Design review of a minibinder against a Lactiplantibacillus EIIA component

The target, the beta-glucoside-specific EIIA component of a phosphotransferase system: MTLANNTETQDIAMTLIAYSGEGRTLAFNALDAMHRDAFSESKMLLKKSSEALGKAHDVQTQLLVAEANGQQVSIDILLIHAQDHFMTSLLANELIAEMLKMSQKFERMVDL

The starting design, a 79-residue minibinder: SSSDDAREAFRQAIRDFVKWLDDKTDEIIDILEDAVNGGDGPGSYADVVREINKIRSDMKEELPKKAFKIFVEMAKAAA

Backbone model:
Amino acid sequence: MTLANNTETQDIAMTLIAYSGEGRTLAFNALDAMHRDAFSESKMLLKKSSEALGKAHDVQTQLLVAEANGQQVSIDILLIHAQDHFMTSLLANELIAEMLKMSQKFERMVDL
Amino acid sequence: SSSDDAREAFRQAIRDFVKWLDDKTDEIIDILEDAVNGGDGPGSYADVVREINKIRSDMKEELPKKAFKIFVEMAKAAA
């Protein structure tokens, strides 16, 4: 892939935002499932969240490869917004995953 | 009382976690602001990603430890 013009760079940044948003939404849906004691559903939603964030990571890799190949990757407001969205979505996924671990440990203690 | 001590320890674990999270978020924001504003920060996209990944790697290692501390203090306070 080449970054021949602003439209391609904007498209890549928007794709990063979209996958990051998908990952974030799925992670919060997993949190909602936890509140309903649907722990199997919560785990499945977190897995889907991680898969969406994996696609976001692949988009970031496309930019890294393009830059390594000598193409200029302009660090502008849109790209920074995309990067911020990706990082915060990763954090949400990881935090909610830890909440699931704690919730399952607490459930096992109460059920015994 | 020992019950009040346990509840305060739980609240302190929460405060410590929030503080830690705020500090890490500030580090990331500083990197991003420096990249946009042309300061002394990273000069290429790869540099921005590398700096953020250092912070993310540290967070990924520490997050389970912080969460476990909160879990332990919650269990003590509930007893």

The site is mostly helical, and the binder lays two helices across it. At one end are the target's Leu63, Leu64, Val73 and Leu79. The middle runs through Met87, Leu91 and Leu95, with acidic Asp84 and Glu94 alongside, and the far end holds Met102 and Phe106. All structures and binding effects here come from prediction, with no laboratory measurement behind them. Mutations always refer to the binder.

Step 1. The predicted binding outlook for Tyr45Ser is negative. The tyrosine, on the second helix, lies against the target's Gln60, Leu63, Leu64, Val73 and Leu79 and hydrogen-bonds to Gln83. With serine, the model cannot place the binder reliably, probably because so short a side chain leaves this largely hydrophobic pocket empty. The starting design stays.

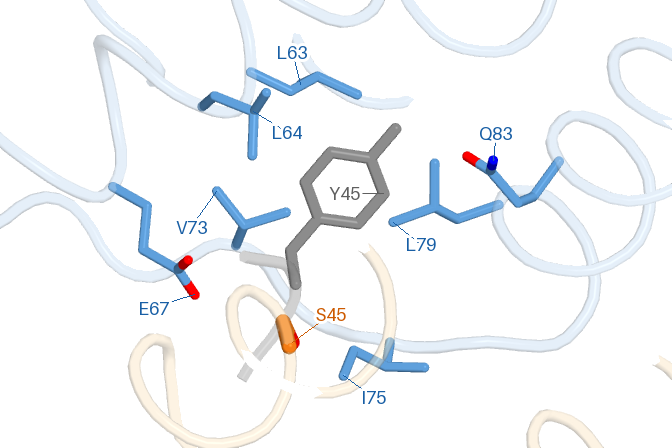
Tyr45Ser laid onto the earlier pose near Leu63, Leu64, Val73 and Leu79, with the old side chain gray, the new one orange and target residues blue. In every panel, a dashed line is a polar contact in that particular model; the text goes by what most predictions agree on, which may be fewer bonds.

Step 2. Given Leu21Tyr + Pro64Lys + Met74Leu, the model expects improved binding. On the first helix, Tyr21 keeps leucine's contact with the target's Leu91, adds Ala92 and hydrogen-bonds to the Thr88 backbone. On the second, position 64 loses the target's Glu98, and Leu74 only grazes Phe106. The binder also shifts, bringing its Phe10 and Ile14 onto the target's Ser103 and Met99. Tyrosine's mix of ring and hydroxyl is a plausible cause, though untested alone. All three mutations carry forward.

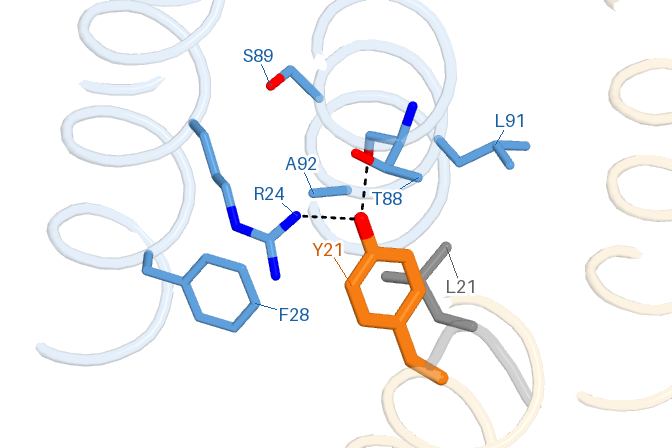
Leu21Tyr near the target's Thr88, Leu91 and Ala92, with the old binder laid onto the new pose.

Step 3. Under Tyr21Trp + Met59Lys + Ala67Ser, interaction with the target is predicted to be disfavoured. Tryptophan reaches the target's Leu95 but gives up Ala92 and the Thr88 hydrogen bond. Lys59 loses methionine's contact with the target's Leu91, and Ser67 only brushes Met102, where alanine packed. The lost bond or the polar replacements beside hydrophobic surface could each be responsible. None is kept.

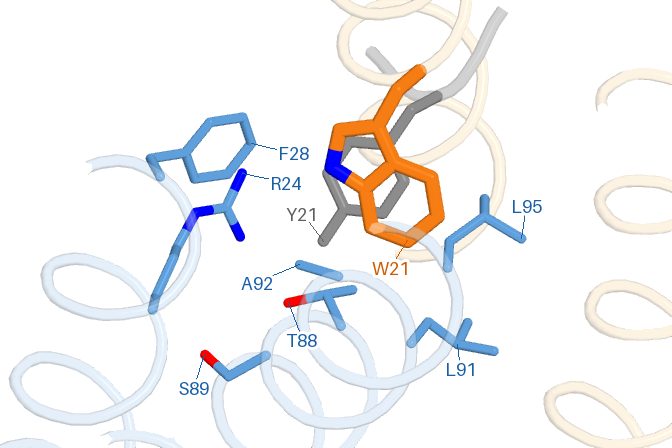
Tyr21Trp beside the target's Thr88, Leu91, Ala92 and Leu95.

Step 4. Phe17Leu is a large predicted improvement on the best design so far. Both side chains pack from the first helix against the target's Leu95 and Met99, so the contacts do little to explain the gain. The smaller leucine may let the helix seat more comfortably. Elsewhere, the binder's Arg7 gains a salt bridge to the target's Asp111, and its Phe71 leaves Met102. Leu17 carries forward.

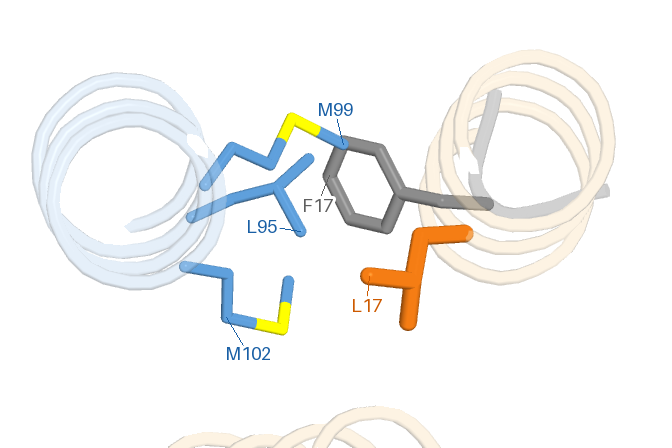
Phe17Leu against the target's Leu95, Met99 and Met102.

Step 5. The Ala46Asn + Val49Asn variant is predicted to bind worse and is dropped. Position 46 keeps its backbone hydrogen bond to the target's Glu67. Asn49 still touches the target's Leu64, but hydrogen-bonds to Gln60 where valine packed against it. The new bond may not repay the cost of taking a polar amide out of water and setting it against leucine.

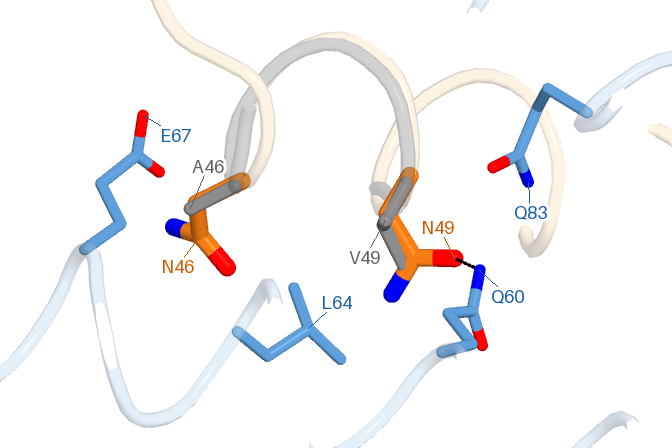
Val49Asn and Ala46Asn near the target's Gln60, Leu64 and Glu67.

Step 6. For Leu32Ile + Val36Tyr, the predicted binding outlook is positive. Near the end of the first helix, valine reached only the target's Ile80. Tyrosine covers Ile75, Asp76, Ile77 and Ile80, and hydrogen-bonds to the loop backbone at Ile75 and Asp76. Ile32 rests against the target's Asp84, which leucine scarcely reached. Tyrosine's wider coverage looks the likelier cause, but the pair is not separated. Both carry forward.

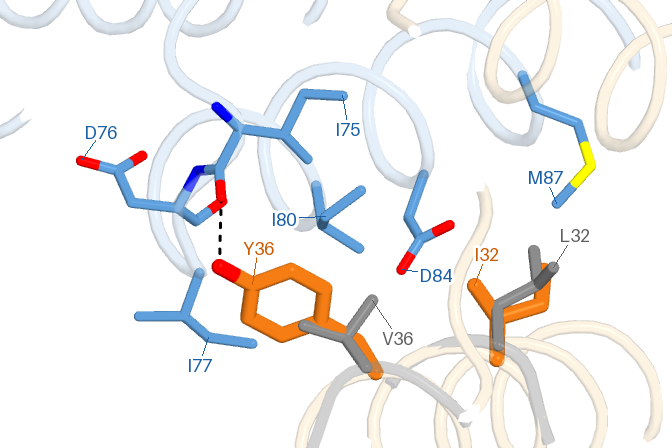
Val36Tyr and Leu32Ile by the target's Ile75, Asp76, Ile77, Ile80 and Asp84.

Step 7. Given Phe10Lys + Glu33Asp + Ile52Leu, the model expects essentially unaltered binding. Lys10 keeps the target's Phe106 and trades Met102 and Ser103 for a salt bridge to Glu107. The shorter Asp33 loses the target's Ile77 and a hydrogen bond to His81, yet remains near the like-charged Asp84. Leu52 meets the target's Gln83 and Met87 as isoleucine did. Gains and losses may cancel, and nothing is adopted.

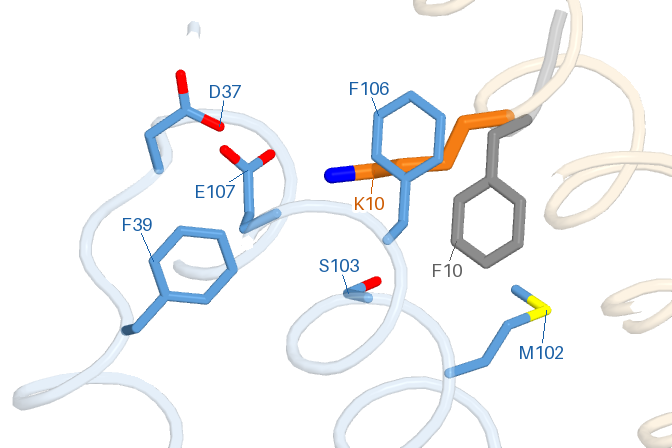
Phe10Lys near the target's Met102, Ser103, Phe106 and Glu107.

Step 8. Under Phe10Met + Arg11Glu + Ala67Pro, the modelled interaction is disfavoured. Met10 retains only Phe106 of the ring's three target partners. Glu11 loses arginine's hold on the target's His35 and its salt bridge to Asp37. Pro67 leaves the target's Met102, and proline, lacking a backbone NH, may also distort the second helix. The set is discarded with no single cause established.

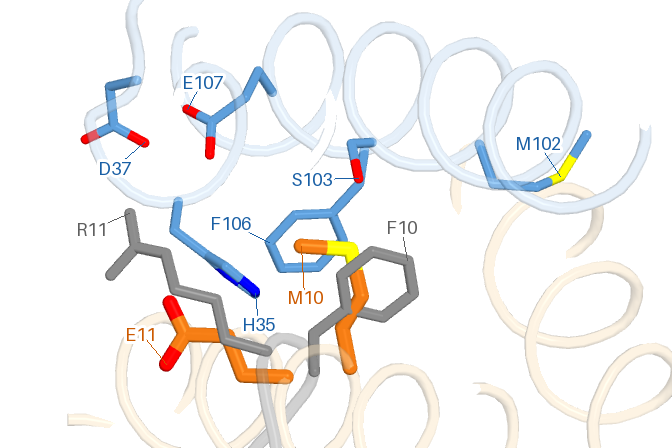
Phe10Met and Arg11Glu near the target's His35, Asp37, Met102 and Phe106.

Step 9. Arg11Glu + Glu33Tyr + Lys60Val brings no clear predicted change from the best design so far. Glu11 again loses the target's His35 and Asp37. Tyr33 keeps the target's Ile77, shedding both the His81 hydrogen bond and the repulsion from Asp84. Val60 touches the target's Glu94 without lysine's salt bridge. Either these bonds matter little or relief of the repulsion offsets them. The set is not kept.

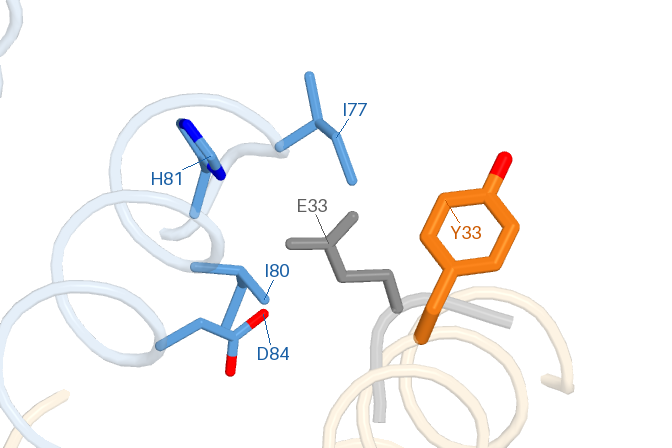
Glu33Tyr beside the target's Ile77, Ile80, His81 and Asp84.

Step 10. The Ala6Asn + Phe10Leu + Arg11Ala variant is dropped, with much worse predicted binding. Asn6 puts a polar group against the target's Phe106, Leu10 loses Met102, and Ala11 loses Asp37 while only skimming His35. Step 9 tolerated losing arginine's contacts, so suspicion falls more on the weakened hydrophobic cover at positions 6 and 10.

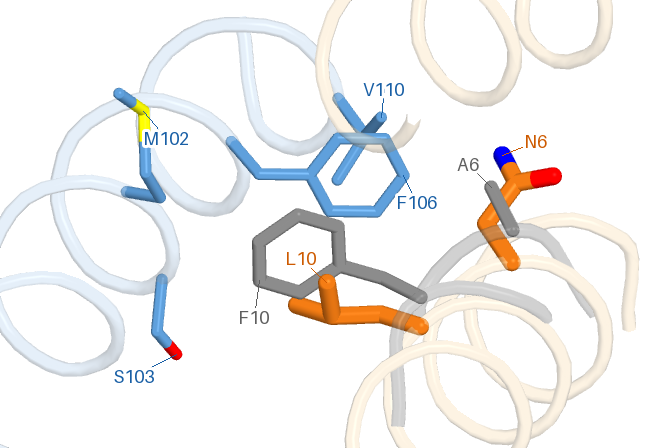
Phe10Leu and Ala6Asn around the target's Met102, Ser103 and Phe106.

Step 11. The predicted binding outlook for Tyr45Gln is strongly negative. Glutamine still reaches the target's Leu63, Val73 and Leu79 and keeps the backbone bond to Glu67, but loses Gln60, Leu64 and Gln83, including the hydrogen bond to the last. Together with step 1, this suggests that the pocket needs the bulk of a ring, perhaps with its hydroxyl. Tyr45 stays.

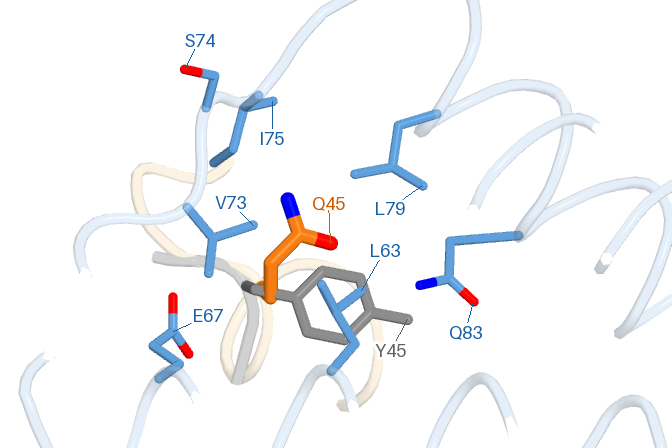
Tyr45Gln among the target's Leu63, Glu67, Val73, Leu79 and Gln83.

Step 12. Given Pro42Ser + Phe71Tyr, the model expects about the same binding. In the binder's loop, serine loses proline's faint contact with the target's Ile75. Late in the second helix, Tyr71 keeps the target's Met102 and Lys105 but loses Phe106 and Met109. These edge positions seem to have some latitude. Neither mutation is adopted.

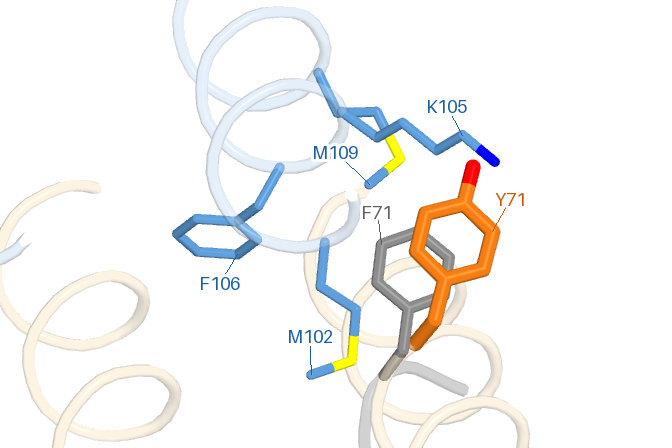
Phe71Tyr near the target's Met102, Lys105, Phe106 and Met109.

Step 13. Under Phe10Val + Glu33Arg, interaction is predicted to be disfavoured. Valine keeps the target's Phe106 but falls short of Met102 and Ser103. Arg33 removes the like-charge pairing with the target's Asp84, yet forms no salt bridge, loses His81 and hardly reaches Ile77. Reduced packing at position 10 may again contribute, although the charge reversal could share the blame. Both are discarded.

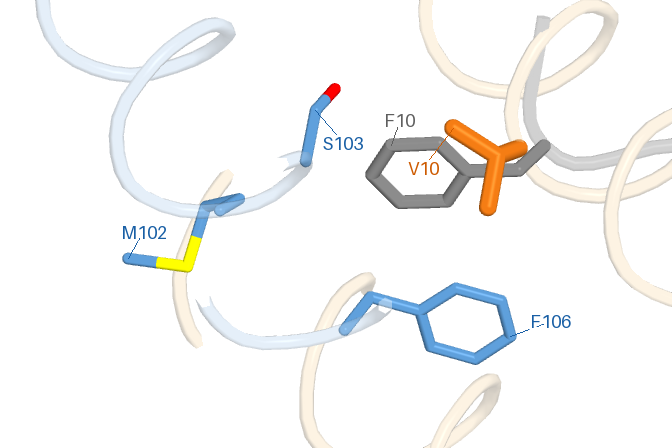
Phe10Val facing the target's Met102, Ser103 and Phe106.

Step 14. Ser3Lys + Ile29Thr + Ser44Thr is predicted to be level with the best design so far. Lys3 packs against the target's Val110 in place of serine's hydrogen bond to its backbone. Thr29 keeps the target's Asp84 but loses Thr88. Loop residue 44 stays at the fringe of the target's Glu67 and Ile75. These contacts appear to carry little weight, and the set is left behind.

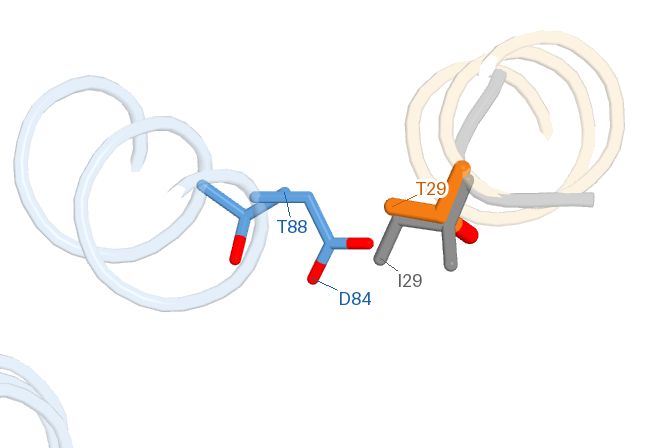
Ile29Thr beside the target's Asp84 and Thr88.

Step 15. The Phe10His + Ser44Thr variant shows no predicted gain or loss and is not adopted. Histidine keeps all three of phenylalanine's target partners, Met102, Ser103 and Phe106, and adds a hydrogen bond to Ser103. Thr44 remains marginal. A flat ring may preserve coverage that methionine, leucine and valine do not, while lysine in step 7 may have compensated through its salt bridge.

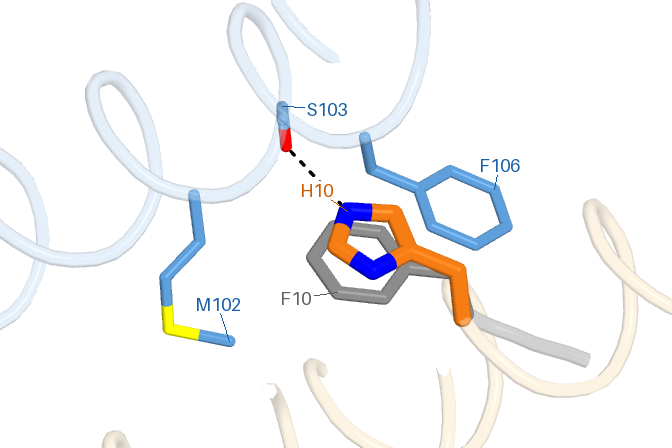
Phe10His against the target's Met102, Ser103 and Phe106.

Step 16. For Arg11Glu + Ile52Ser + Lys60Val, the predicted binding outlook is positive. Ser52, midway along the second helix, keeps the target's Met87 and hydrogen-bonds to Gln83, where isoleucine only packed. Glu11 and Val60 again give up salt bridges to the target's Asp37 and Glu94. That pair was neutral alongside Glu33Tyr in step 9, which points toward a small polar residue suiting position 52 without isolating it. All three carry forward.

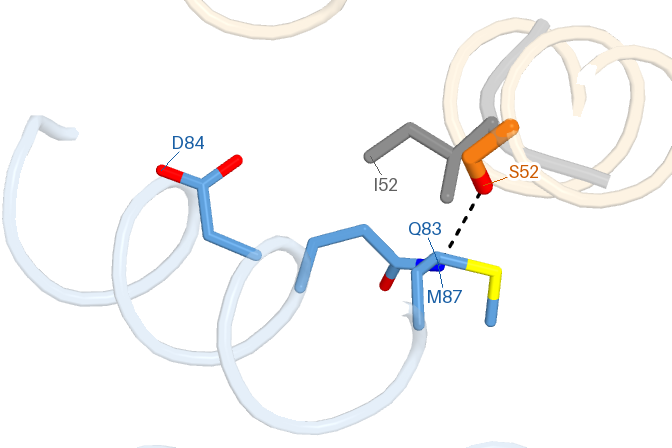
Ile52Ser near the target's Gln83, Asp84 and Met87.

The best design overall comes from step 16 and combines the mutations of steps 2, 4, 6 and 16. It has a confidently modelled interface and is predicted to bind far better than the start.

Its sequence: SSSDDAREAFEQAIRDLVKWYDDKTDEIIDIIEDAYNGGDGPGSYADVVRESNKIRSDMVEELKKKAFKIFVELAKAAA

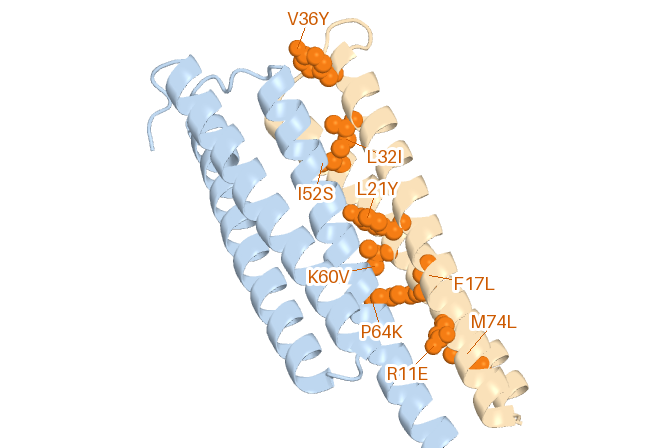
The final complex, with the target pale blue, the binder pale orange and side chains that differ from the start as orange spheres.

The predictions favour a binder that covers the target's hydrophobic strip and places hydrogen bonds along its edges. The clearest evidence comes from single mutations: keep Tyr45 in the pocket around the target's Leu63, Leu64, Val73 and Leu79, and prefer leucine to phenylalanine at binder position 17, facing the target's Met99.

Combined mutations support Tyr21 reaching the target's Thr88 backbone, Tyr36 over its Ile75 to Ile80 stretch, and Ser52 bonding to its Gln83. Binder position 10 appears best served by a ring spanning the target's Met102, Ser103 and Phe106, though lysine is tolerated in one combination.

The predictions argue against serine or glutamine at binder position 45. Less firmly, they discourage uncharged aliphatic residues at 10, proline at 67, and polar replacements at 6, 49, 59 and 67, which face hydrophobic target residues. Salt bridges from binder positions 11 and 60 appear dispensable.